# Fitting an antibody to the helical face of HypA

This site on the hydrogenase maturation factor HypA, from Planctomycetota, poses a mixed chemical problem. Leucines and methionines lie beside a run of acidic side chains, and a neighboring loop offers bare backbone. A binder has to cover this surface while compensating the polar groups that it takes out of water.

The target sequence is: MHELSIALSILDMAEEEAERRGGRIVAVHLKLGPLSGVVARALASAYEMAREGTPLDQAELVIEEVPIVAYCATCDVEHLPDAFDLRCPGCGAPTPTIRGGRELEIVALEIVS

The starting binder, an antibody Fv, is: VH: QVQLQESGPGLVKPSETLSLTCTVSGFPVSLYHWHWVRQAPGKGLEWLGVIDISEETYYNTPFTSRLTISVDTSKNQFSLKLSSVTAADTAVYYCARQRVGSLDHWGQGTLVTVSS VL: EIVLTQSPDFQSVTPKEKVTITCRASQSIFLFLHWYQQKPDQSPKLLIKHASTLVSGIPSRFSGSGSGTDFTLTINSLEAEDAATYYCQQSLSRPRTFGQGTKLEIK

Modelled complex:
Amino acid sequence: MHELSIALSILDMAEEEAERRGGRIVAVHLKLGPLSGVVARALASAYEMAREGTPLDQAELVIEEVPIVAYCATCDVEHLPDAFDLRCPGCGAPTPTIRGGRELEIVALEIVS
Amino acid sequence: QVQLQESGPGLVKPSETLSLTCTVSGFPVSLYHWHWVRQAPGKGLEWLGVIDISEETYYNTPFTSRLTISVDTSKNQFSLKLSSVTAADTAVYYCARQRVGSLDHWGQGTLVTVSS
Amino acid sequence: EIVLTQSPDFQSVTPKEKVTITCRASQSIFLFLHWYQQKPDQSPKLLIKHASTLVSGIPSRFSGSGSGTDFTLTINSLEAEDAATYYCQQSLSRPRTFGQGTKLEIK
């Protein structure tokens, strides 16, 4: 139900934007991080179920899965940690500050007139 | 704004064909799915059928032999024809727009009476 | 065909009271359940889509809940203008089906 609720919200927003612009949505582009609490495959499946019988039944959901990004304050750099190791690869310091990996956002709508 | 308006004869004789048109303004008819729903006096809502953006039609089971839904993109309209009517077909007929499964805009409805 | 059964069929209600209307589906319809209000001699008006999403412009005293087979429409503080018949409708499968309706009257 979580992913289905998100898919329904995506479709509703996309149809509203299509109506506002007087066009047809052909693709919805989404960024998704592992810390979002949303499973990409489950969201894609929910989207397919939710769009059936809508004007968006030909609109592709394009999911870009993005990595966890941690920040090292000591080195003033970002790094892509392993699942088990949040230490800076340059200095070994802990990097508890997360700058990426929580994304769940629409970044583009492809519209044809 | 999307606006829907049903039109057609209010009186139809038994055994004839009931014919209604829904005129859509504010948006191209080709970009949405469109439904017909009816309501007999004092009764609940009865789904009749839908025409999708590919012009494929799906009808409620009791109506499959008598019902035709079509679209005319040049007039921005879609239509209903119900053949071989009887008094049981007396109802208010509504056209409606589908949006992600829901029917978010409805026409005002038109009463069609089947009587000699 | 998916049968939707509403309860109650009729309810006479005191203004400002909380009203609860239920809709039960004969099989799971997930979140594909919508609520409509119909006042006498008017078209149905969409209130709630996808079980719980309040439609823009609908007063916040209306809310919906549920998933699967059991759904609820709630009016937290009934207003006189809420006297109407309420219908649930499923959009999971064809044919689309409506509940039989719940008529609310003001005491």
């Amino acid at each position: 139900m979580h992913e289905l609720s998100i898919a329904l919200s995506i479709l509703d927003m996309a149809e509203e934007e299509a109506e506002r612009r007087g066009g047809r949505i052909v693709a919805v582009h989404l960024k998704l991080g592992p810390l979002s609490g949303v499973v990409a495959r489950a969201l894609a499946s929910a989207y397919e179920m939710a769009r059936e019988g809508t004007p968006l039944d030909q609109a592709e959901l394009v999911i870009e899965e993005v990595p966890i990004v941690a920040y090292c304050a000591t080195c003033d750099v970002e790094h892509l940690p392993d699942a088990f190791d949040l230490r800076c690869p340059g200095c070994g310091a802990p990097t508890p500050t997360i700058r990426g990996g929580r994304e769940l956002e629409i970044v583009a709508l492809e519209i044809v007139s | 704004q999307v606006q829907l308006q049903e039109s057609g004869p209010g009186l139809v004789k038994p055994s004839e064909t009931l014919s209604l048109t829904c005129t859509v303004s504010g948006f191209p008819v080709s970009l949405y799915h469109w439904h017909w729903v009816r309501q007999a006096p004092g009764k609940g809502l009865e789904w009749l059928g839908v025409i999708d953006i590919s012009e494929e039609t799906y009808y409620n089971t009791p109506f499959t032999s008598r019902l035709t839904i079509s679209v005319d993109t040049s007039k921005n309209q879609f239509s209903l024809k119900l053949s071989s009517v009887t008094a049981a077909d007396t109802a208010v007929y509504y056209c409606a727009r589908q949006r992600v499964g829901s029917l978010d805009h409805w026409g005002q409805g038109t009463l069609v009476t089947v009587s000699s | 065909e998916i049968v939707l059964t509403q309860s109650p069929d009729f309810q006479s209600v005191t203004p400002k009271e909380k009203v609860t209307i239920t809709c039960r589906a004969s099989q799971s319809i997930f979140l594909f359940l919508h609520w409509y209000q119909q006042k006498p001699d008017q078209s149905p008006k969409l209130l709630i889509k996808h079980a719980s999403t309040l439609v823009s412009g609908i007063p916040s005293r209306f809310s919906g809940s549920g998933s699967g087979t059991d759904f609820t429409l709630t009016i937290n503080s009934l207003e006189a203008e809420d006297a109407a018949t309420y219908y649930c409708q499923q959009s999971l499968s064809r044919p689309r089906t409506f509940g039989q309706g719940t008529k609310l009257e003001i005491k």

Numbering runs sequentially along each chain and follows no antibody convention. The structures and the effect of every swap are computed, not measured. Each mutant is made from the template, the best design so far, and compared with it.

## The acidic helix and the hydrophobic patch

Heavy-chain R99M replaces a CDR-H3 arginine that forms salt bridges with target D12, E15 and E19, hydrogen-bonds to the D12 backbone and rests against E15 and E16. The R99M form is predicted to grip the target less tightly, and the template stays. Methionine keeps only the E15 contact, which in this setting probably cannot repay the lost charge pairing.

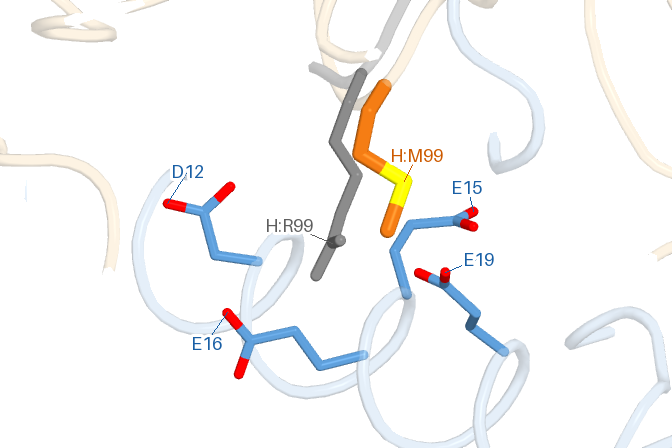
Heavy-chain R99M is shown with the old side chain in gray, the new one in orange, and target D12, E15, E16 and E19 in blue. In every panel, a dashed line is a polar contact in that particular model; the text follows the consensus of the predictions, so the two can differ.

Light-chain F32V changes a CDR-L1 ring that lies against target L4, M49 and A50. In its presence, modelled binding appears greatly diminished. The mutant has no reliable placement on the target; valine is probably too short to span these nonpolar residues.

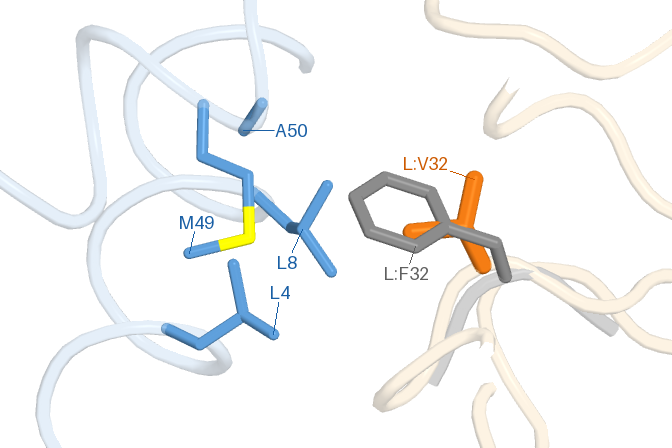
Light-chain F32V is shown with target L4, L8, M49 and A50.

Heavy-chain F27Q/light-chain L31S alters a CDR-H1 contact with target E19 and a CDR-L1 contact with target M1, L4, S5 and L8. This variant's predicted grip is far looser than before, and its position is uncertain. Both swaps trade hydrophobic surface for polar groups, so either could be responsible.

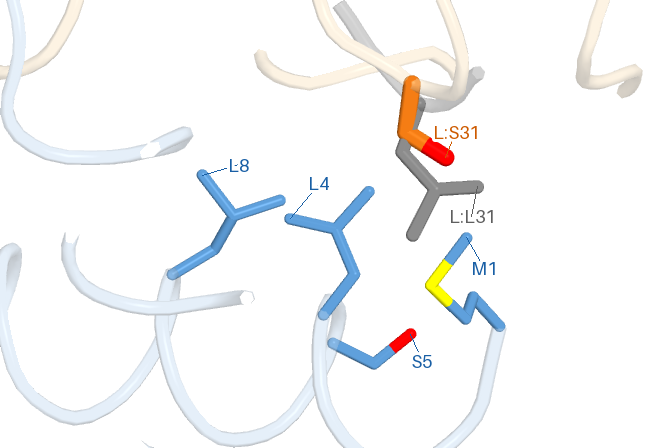
Light-chain L31S is shown with target M1, L4, S5 and L8.

## Around the target's P55

Heavy-chain L31Y/I53K changes a CDR-H1 leucine that grazes target G22, G23, R24 and P55, and a CDR-H2 isoleucine that leans on P55. When you put both into the binder, predicted affinity roughly holds, and the template is retained. The tyrosine remains peripheral, while the lysine keeps the P55 contact, hydrogen-bonds to its backbone and pairs with target D57. These added bonds may only just repay the cost of shedding water.

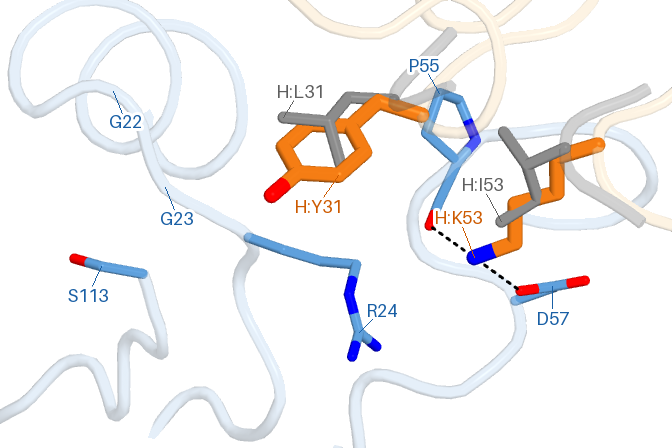
Heavy-chain L31Y/I53K is shown with target G22, G23, R24, P55, D57 and S113.

Heavy-chain I53T/R99M replaces that same isoleucine at target P55 and the arginine paired with target D12, E15 and E19. Following these swaps, the target is expected to be bound better, and this mutant becomes the template. Threonine only brushes P55, and methionine lies along target E15 and E16. Heavy-chain Y32 leaves P55 to hydrogen-bond with E15, while heavy-chain H33 shifts its packing from target G53 to P55. Since R99M alone is unfavorable, I53T makes the difference here, perhaps by letting its neighbors resettle.

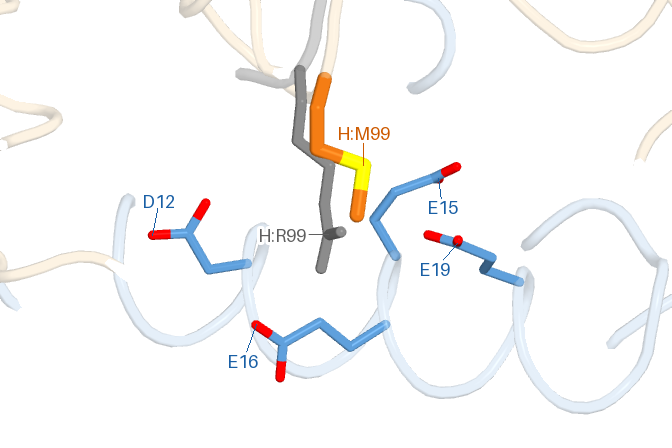
Heavy-chain R99M is shown with target D12, E15, E16 and E19.

## Along the first helix and the G53 loop

Heavy-chain Y32L/light-chain L31N replaces the CDR-H1 tyrosine bonded to target E15 and the leucine covering target M1, L4, S5 and L8. Predicted binding deteriorates sharply versus the template, with no dependable bound structure. The missing hydroxyl, a polar amide on the hydrophobic patch, or both could explain it.

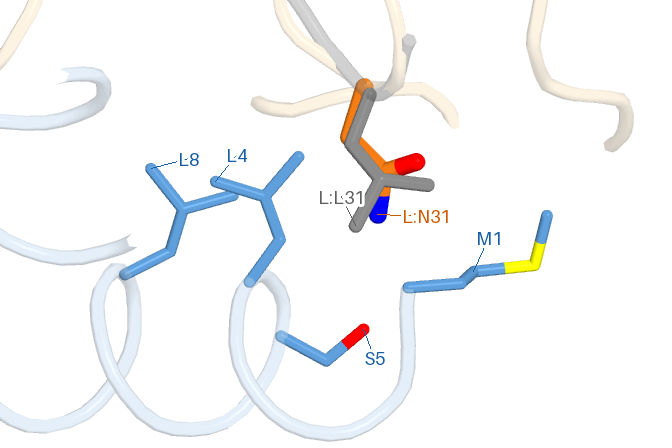
Light-chain L31N is shown with target M1, L4, S5 and L8.

Light-chain H50I changes a CDR-L2 histidine that sits against target L8. The H50I form is predicted to grip far less tightly, and its contacts cannot be assigned. Target L8 lies near the acidic D12, a border that may suit a flat, polar ring better than a branched hydrocarbon.

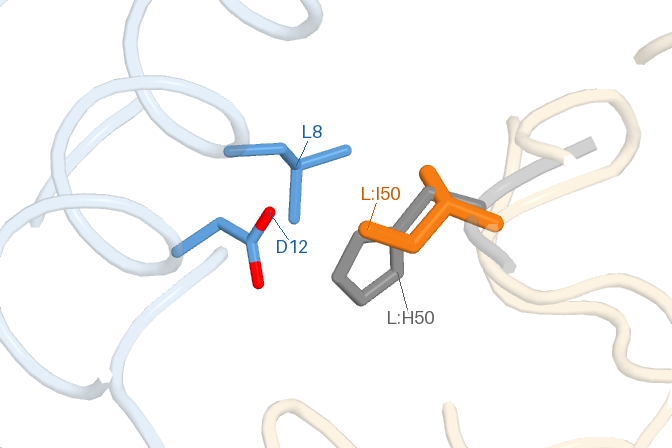
Light-chain H50I is shown with target L8 and D12.

Heavy-chain H33L replaces the CDR-H1 histidine touching target T54 and P55. With this swap present, computed binding appears much diminished. Leucine touches the same residues, so the contacts do not explain the result. Possibly the loop's exposed backbone prefers a polar neighbor.

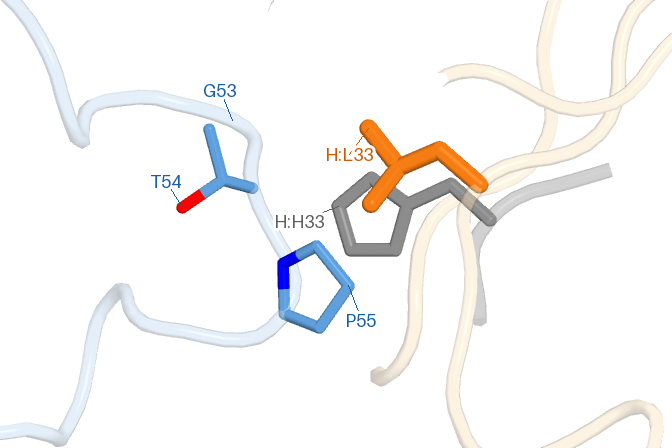
Heavy-chain H33L is shown with target G53, T54 and P55.

Light-chain K49P changes a framework lysine that lies against target D12 and forms salt bridges with D12 and E16. The variant's modelled grip is far looser than before, and no clear binding arrangement emerges. Proline removes the charge and may also distort the strand leading into CDR-L2.

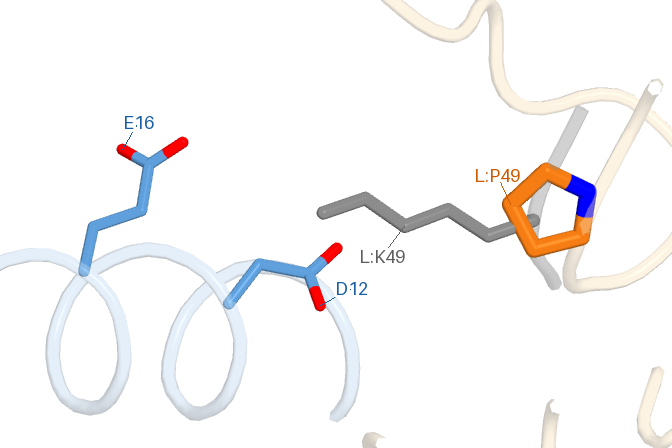
Light-chain K49P is shown with target D12 and E16.

Heavy-chain F27Y/light-chain K49T adds a hydroxyl to the ring at target E19 and replaces the lysine paired with target D12 and E16. When you make both swaps, predicted affinity falls steeply, leaving the complex poorly defined. Loss of the lysine is a plausible cause, shared with K49P, but the tyrosine's part is not separated.

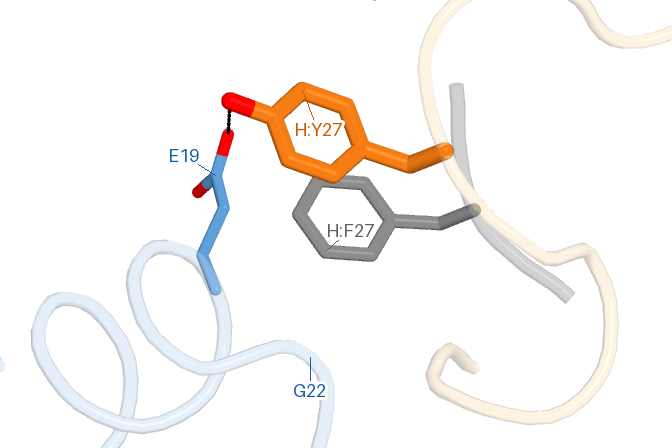
Heavy-chain F27Y is shown with target E19 and G22.

Heavy-chain H33N/light-chain T53V changes the histidine on target T54 and P55, plus a CDR-L2 threonine with no lasting target contact. Following these swaps, the target is predicted to be bound better, and both enter the template. Asparagine keeps the P55 contact and hydrogen-bonds to the backbone of target G53, while heavy-chain Y32 trades its bond to target E15 for packing. The valine makes no stable contact, so the amide is the likelier contributor, though neither swap is tested alone.

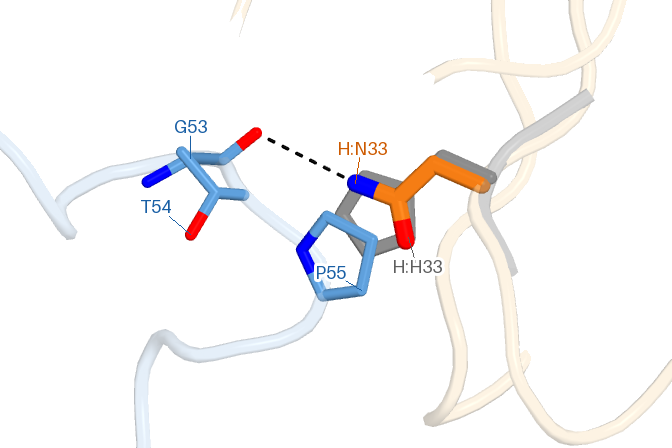
Heavy-chain H33N is shown with target G53, T54 and P55.

Heavy-chain N33D/light-chain R96Q replaces that asparagine and a CDR-L3 arginine that skims target G53. Computed binding deteriorates greatly versus the template. Aspartate only grazes the loop, glutamine makes no persistent contact, and heavy-chain L31, Y32 and M99 lose their packing with target G23, E15 and E16, respectively. Removing a hydrogen-bond donor and a nearby positive charge together may leave the loop poorly matched.

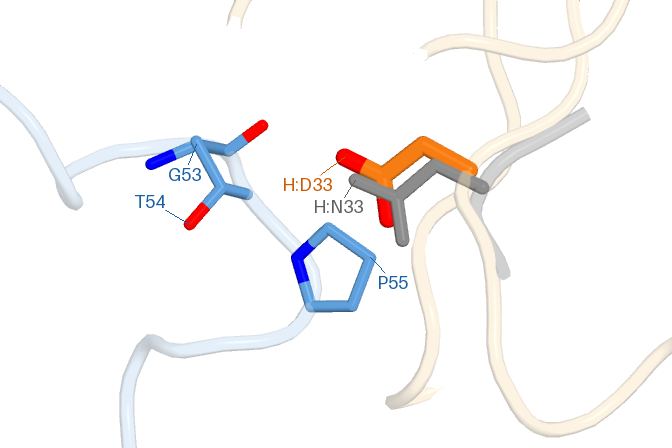
Heavy-chain N33D is shown with target G53, T54 and P55.

## The M49 helix and its surroundings

Light-chain F30Y/H50I alters the CDR-L1 ring on target M1, L4 and M49 and the histidine on target L8. This form is predicted to grip far less tightly and cannot be placed with confidence. H50I alone has a similar effect on an earlier template, so the result says little about tyrosine.

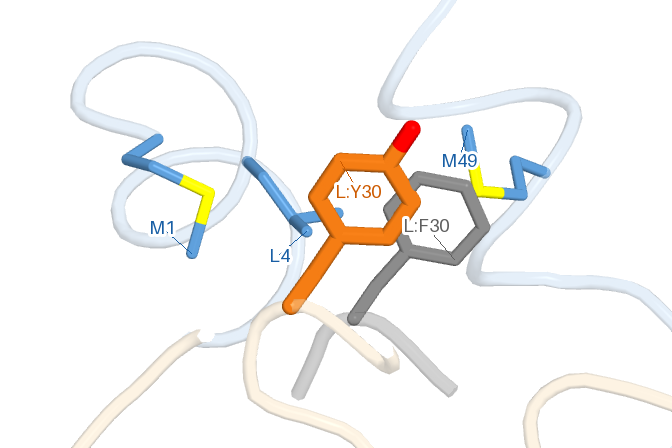
Light-chain F30Y is shown with target M1, L4 and M49.

Heavy-chain G101R puts a side chain on a CDR-H3 glycine that has no consistent target contact. In its presence, modelled binding appears enhanced, and the swap joins the template. Arginine hydrogen-bonds to the backbone of target A50 and E52, while heavy-chain M99 gains contact with target E19 and light-chain F32 with target L8. A substantial side chain here probably fills space near the helix end and helps seat both chains.

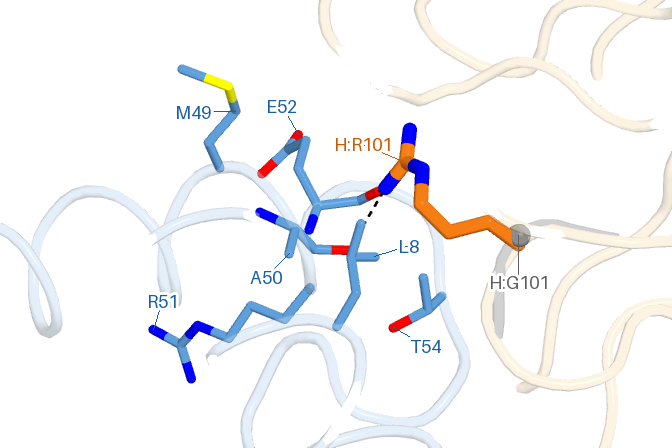
Heavy-chain G101R is shown with target L8, M49, A50, R51, E52 and T54.

Heavy-chain E56K/light-chain F30H reverses a CDR-H2 charge with no regular target partner and changes the ring on target M1, L4 and M49. The variant's predicted grip is about as tight as before, so the template stands. The lysine finds no partner either. Histidine keeps L4 and M49, but M1 slips away from it and from light-chain L31 and S67, suggesting that this edge contact is dispensable.

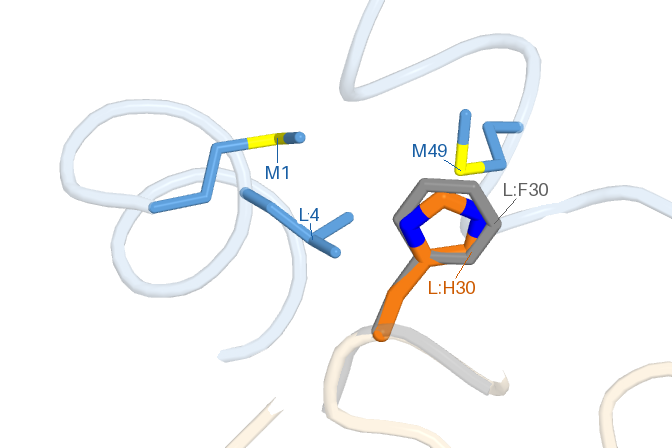
Light-chain F30H is shown with target M1, L4 and M49.

Heavy-chain N33D/light-chain R94A replaces the asparagine at target G53 and P55 and a CDR-L3 arginine that brushes G53. When you introduce the pair, computed affinity roughly holds, and neither swap is kept. Aspartate rests on P55, light-chain R96 takes over the bond to the G53 backbone, and heavy-chain R101 reaches target T54. The earlier N33D mutant lacks both of these arginines, which may explain the different outcomes.

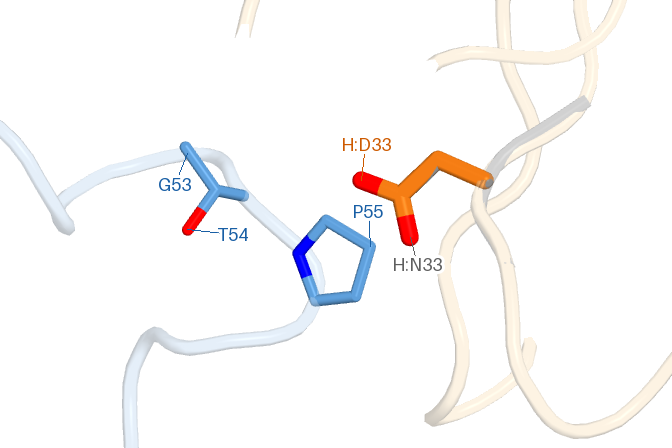
Heavy-chain N33D is shown with target G53, T54 and P55.

Light-chain L31I/K49H changes the leucine over target M1, L4, S5 and L8 and the lysine paired with target D12. Predicted binding deteriorates versus the template. Isoleucine loses M1, the new histidine scarcely reaches D12, and light-chain H50 loses a hydrogen bond to D12. Weaker pairing with that acid seems the likelier cause, although the swaps are not tested separately.

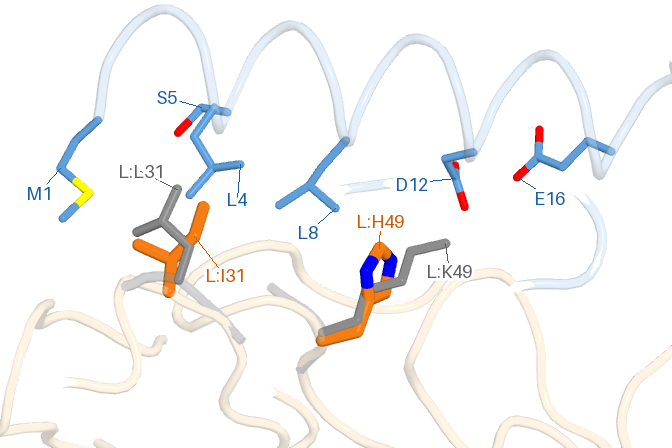
Light-chain L31I/K49H is shown with target M1, L4, S5, L8, D12 and E16.

Heavy-chain R101L replaces the arginine bonded to the backbone of target A50 and E52. The R101L form is predicted to grip about as tightly, and arginine stays in the template. Leucine gives up those bonds and settles against target T54, which suggests that occupying this space matters more than charge.

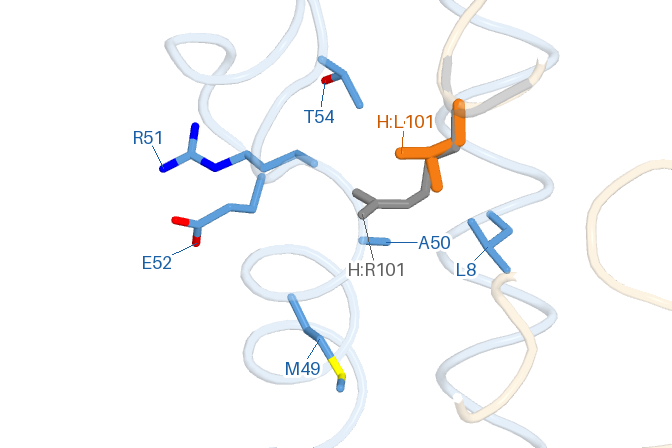
Heavy-chain R101L is shown with target L8, M49, A50, R51, E52 and T54.

## The whole interface

The best design carries heavy-chain H33N/I53T/R99M/G101R and light-chain T53V. It is predicted to bind far better than the starting design, with a confidently modelled interface.

Its sequence is: VH: QVQLQESGPGLVKPSETLSLTCTVSGFPVSLYNWHWVRQAPGKGLEWLGVIDTSEETYYNTPFTSRLTISVDTSKNQFSLKLSSVTAADTAVYYCARQMVRSLDHWGQGTLVTVSS VL: EIVLTQSPDFQSVTPKEKVTITCRASQSIFLFLHWYQQKPDQSPKLLIKHASVLVSGIPSRFSGSGSGTDFTLTINSLEAEDAATYYCQQSLSRPRTFGQGTKLEIK

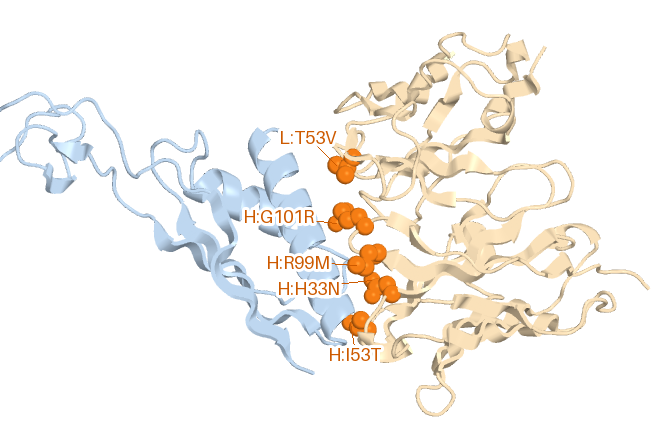
The whole complex is shown with the target in pale blue, the binder in pale orange, and side chains that differ from the start as orange spheres.

Over the target's hydrophobic patch around L4, L8 and M49, the predictions favor an aromatic ring at light-chain 32 and leucine at light-chain 31, while light-chain 30 accepts phenylalanine or histidine. At target D12, they favor light-chain K49 for charge and H50 for a polar ring. Farther along the acidic helix, heavy-chain F27, Y32, R97 and V100 supply packing and a salt bridge, although R97 and V100 are never varied. Methionine at heavy-chain 99 is favored only alongside threonine at heavy-chain 53.

Around target A50 to P55, the predictions favor a sizable side chain at heavy-chain 101, either arginine or leucine, and a hydrogen-bond donor for the target G53 backbone, such as heavy-chain N33. They argue against shrinking light-chain F32 to valine and against branched hydrocarbons at light-chain 50 or heavy-chain 33. With less certainty, because most of the evidence comes from paired swaps, they also disfavor small polar residues at light-chain 31 and giving up the lysine at light-chain 49.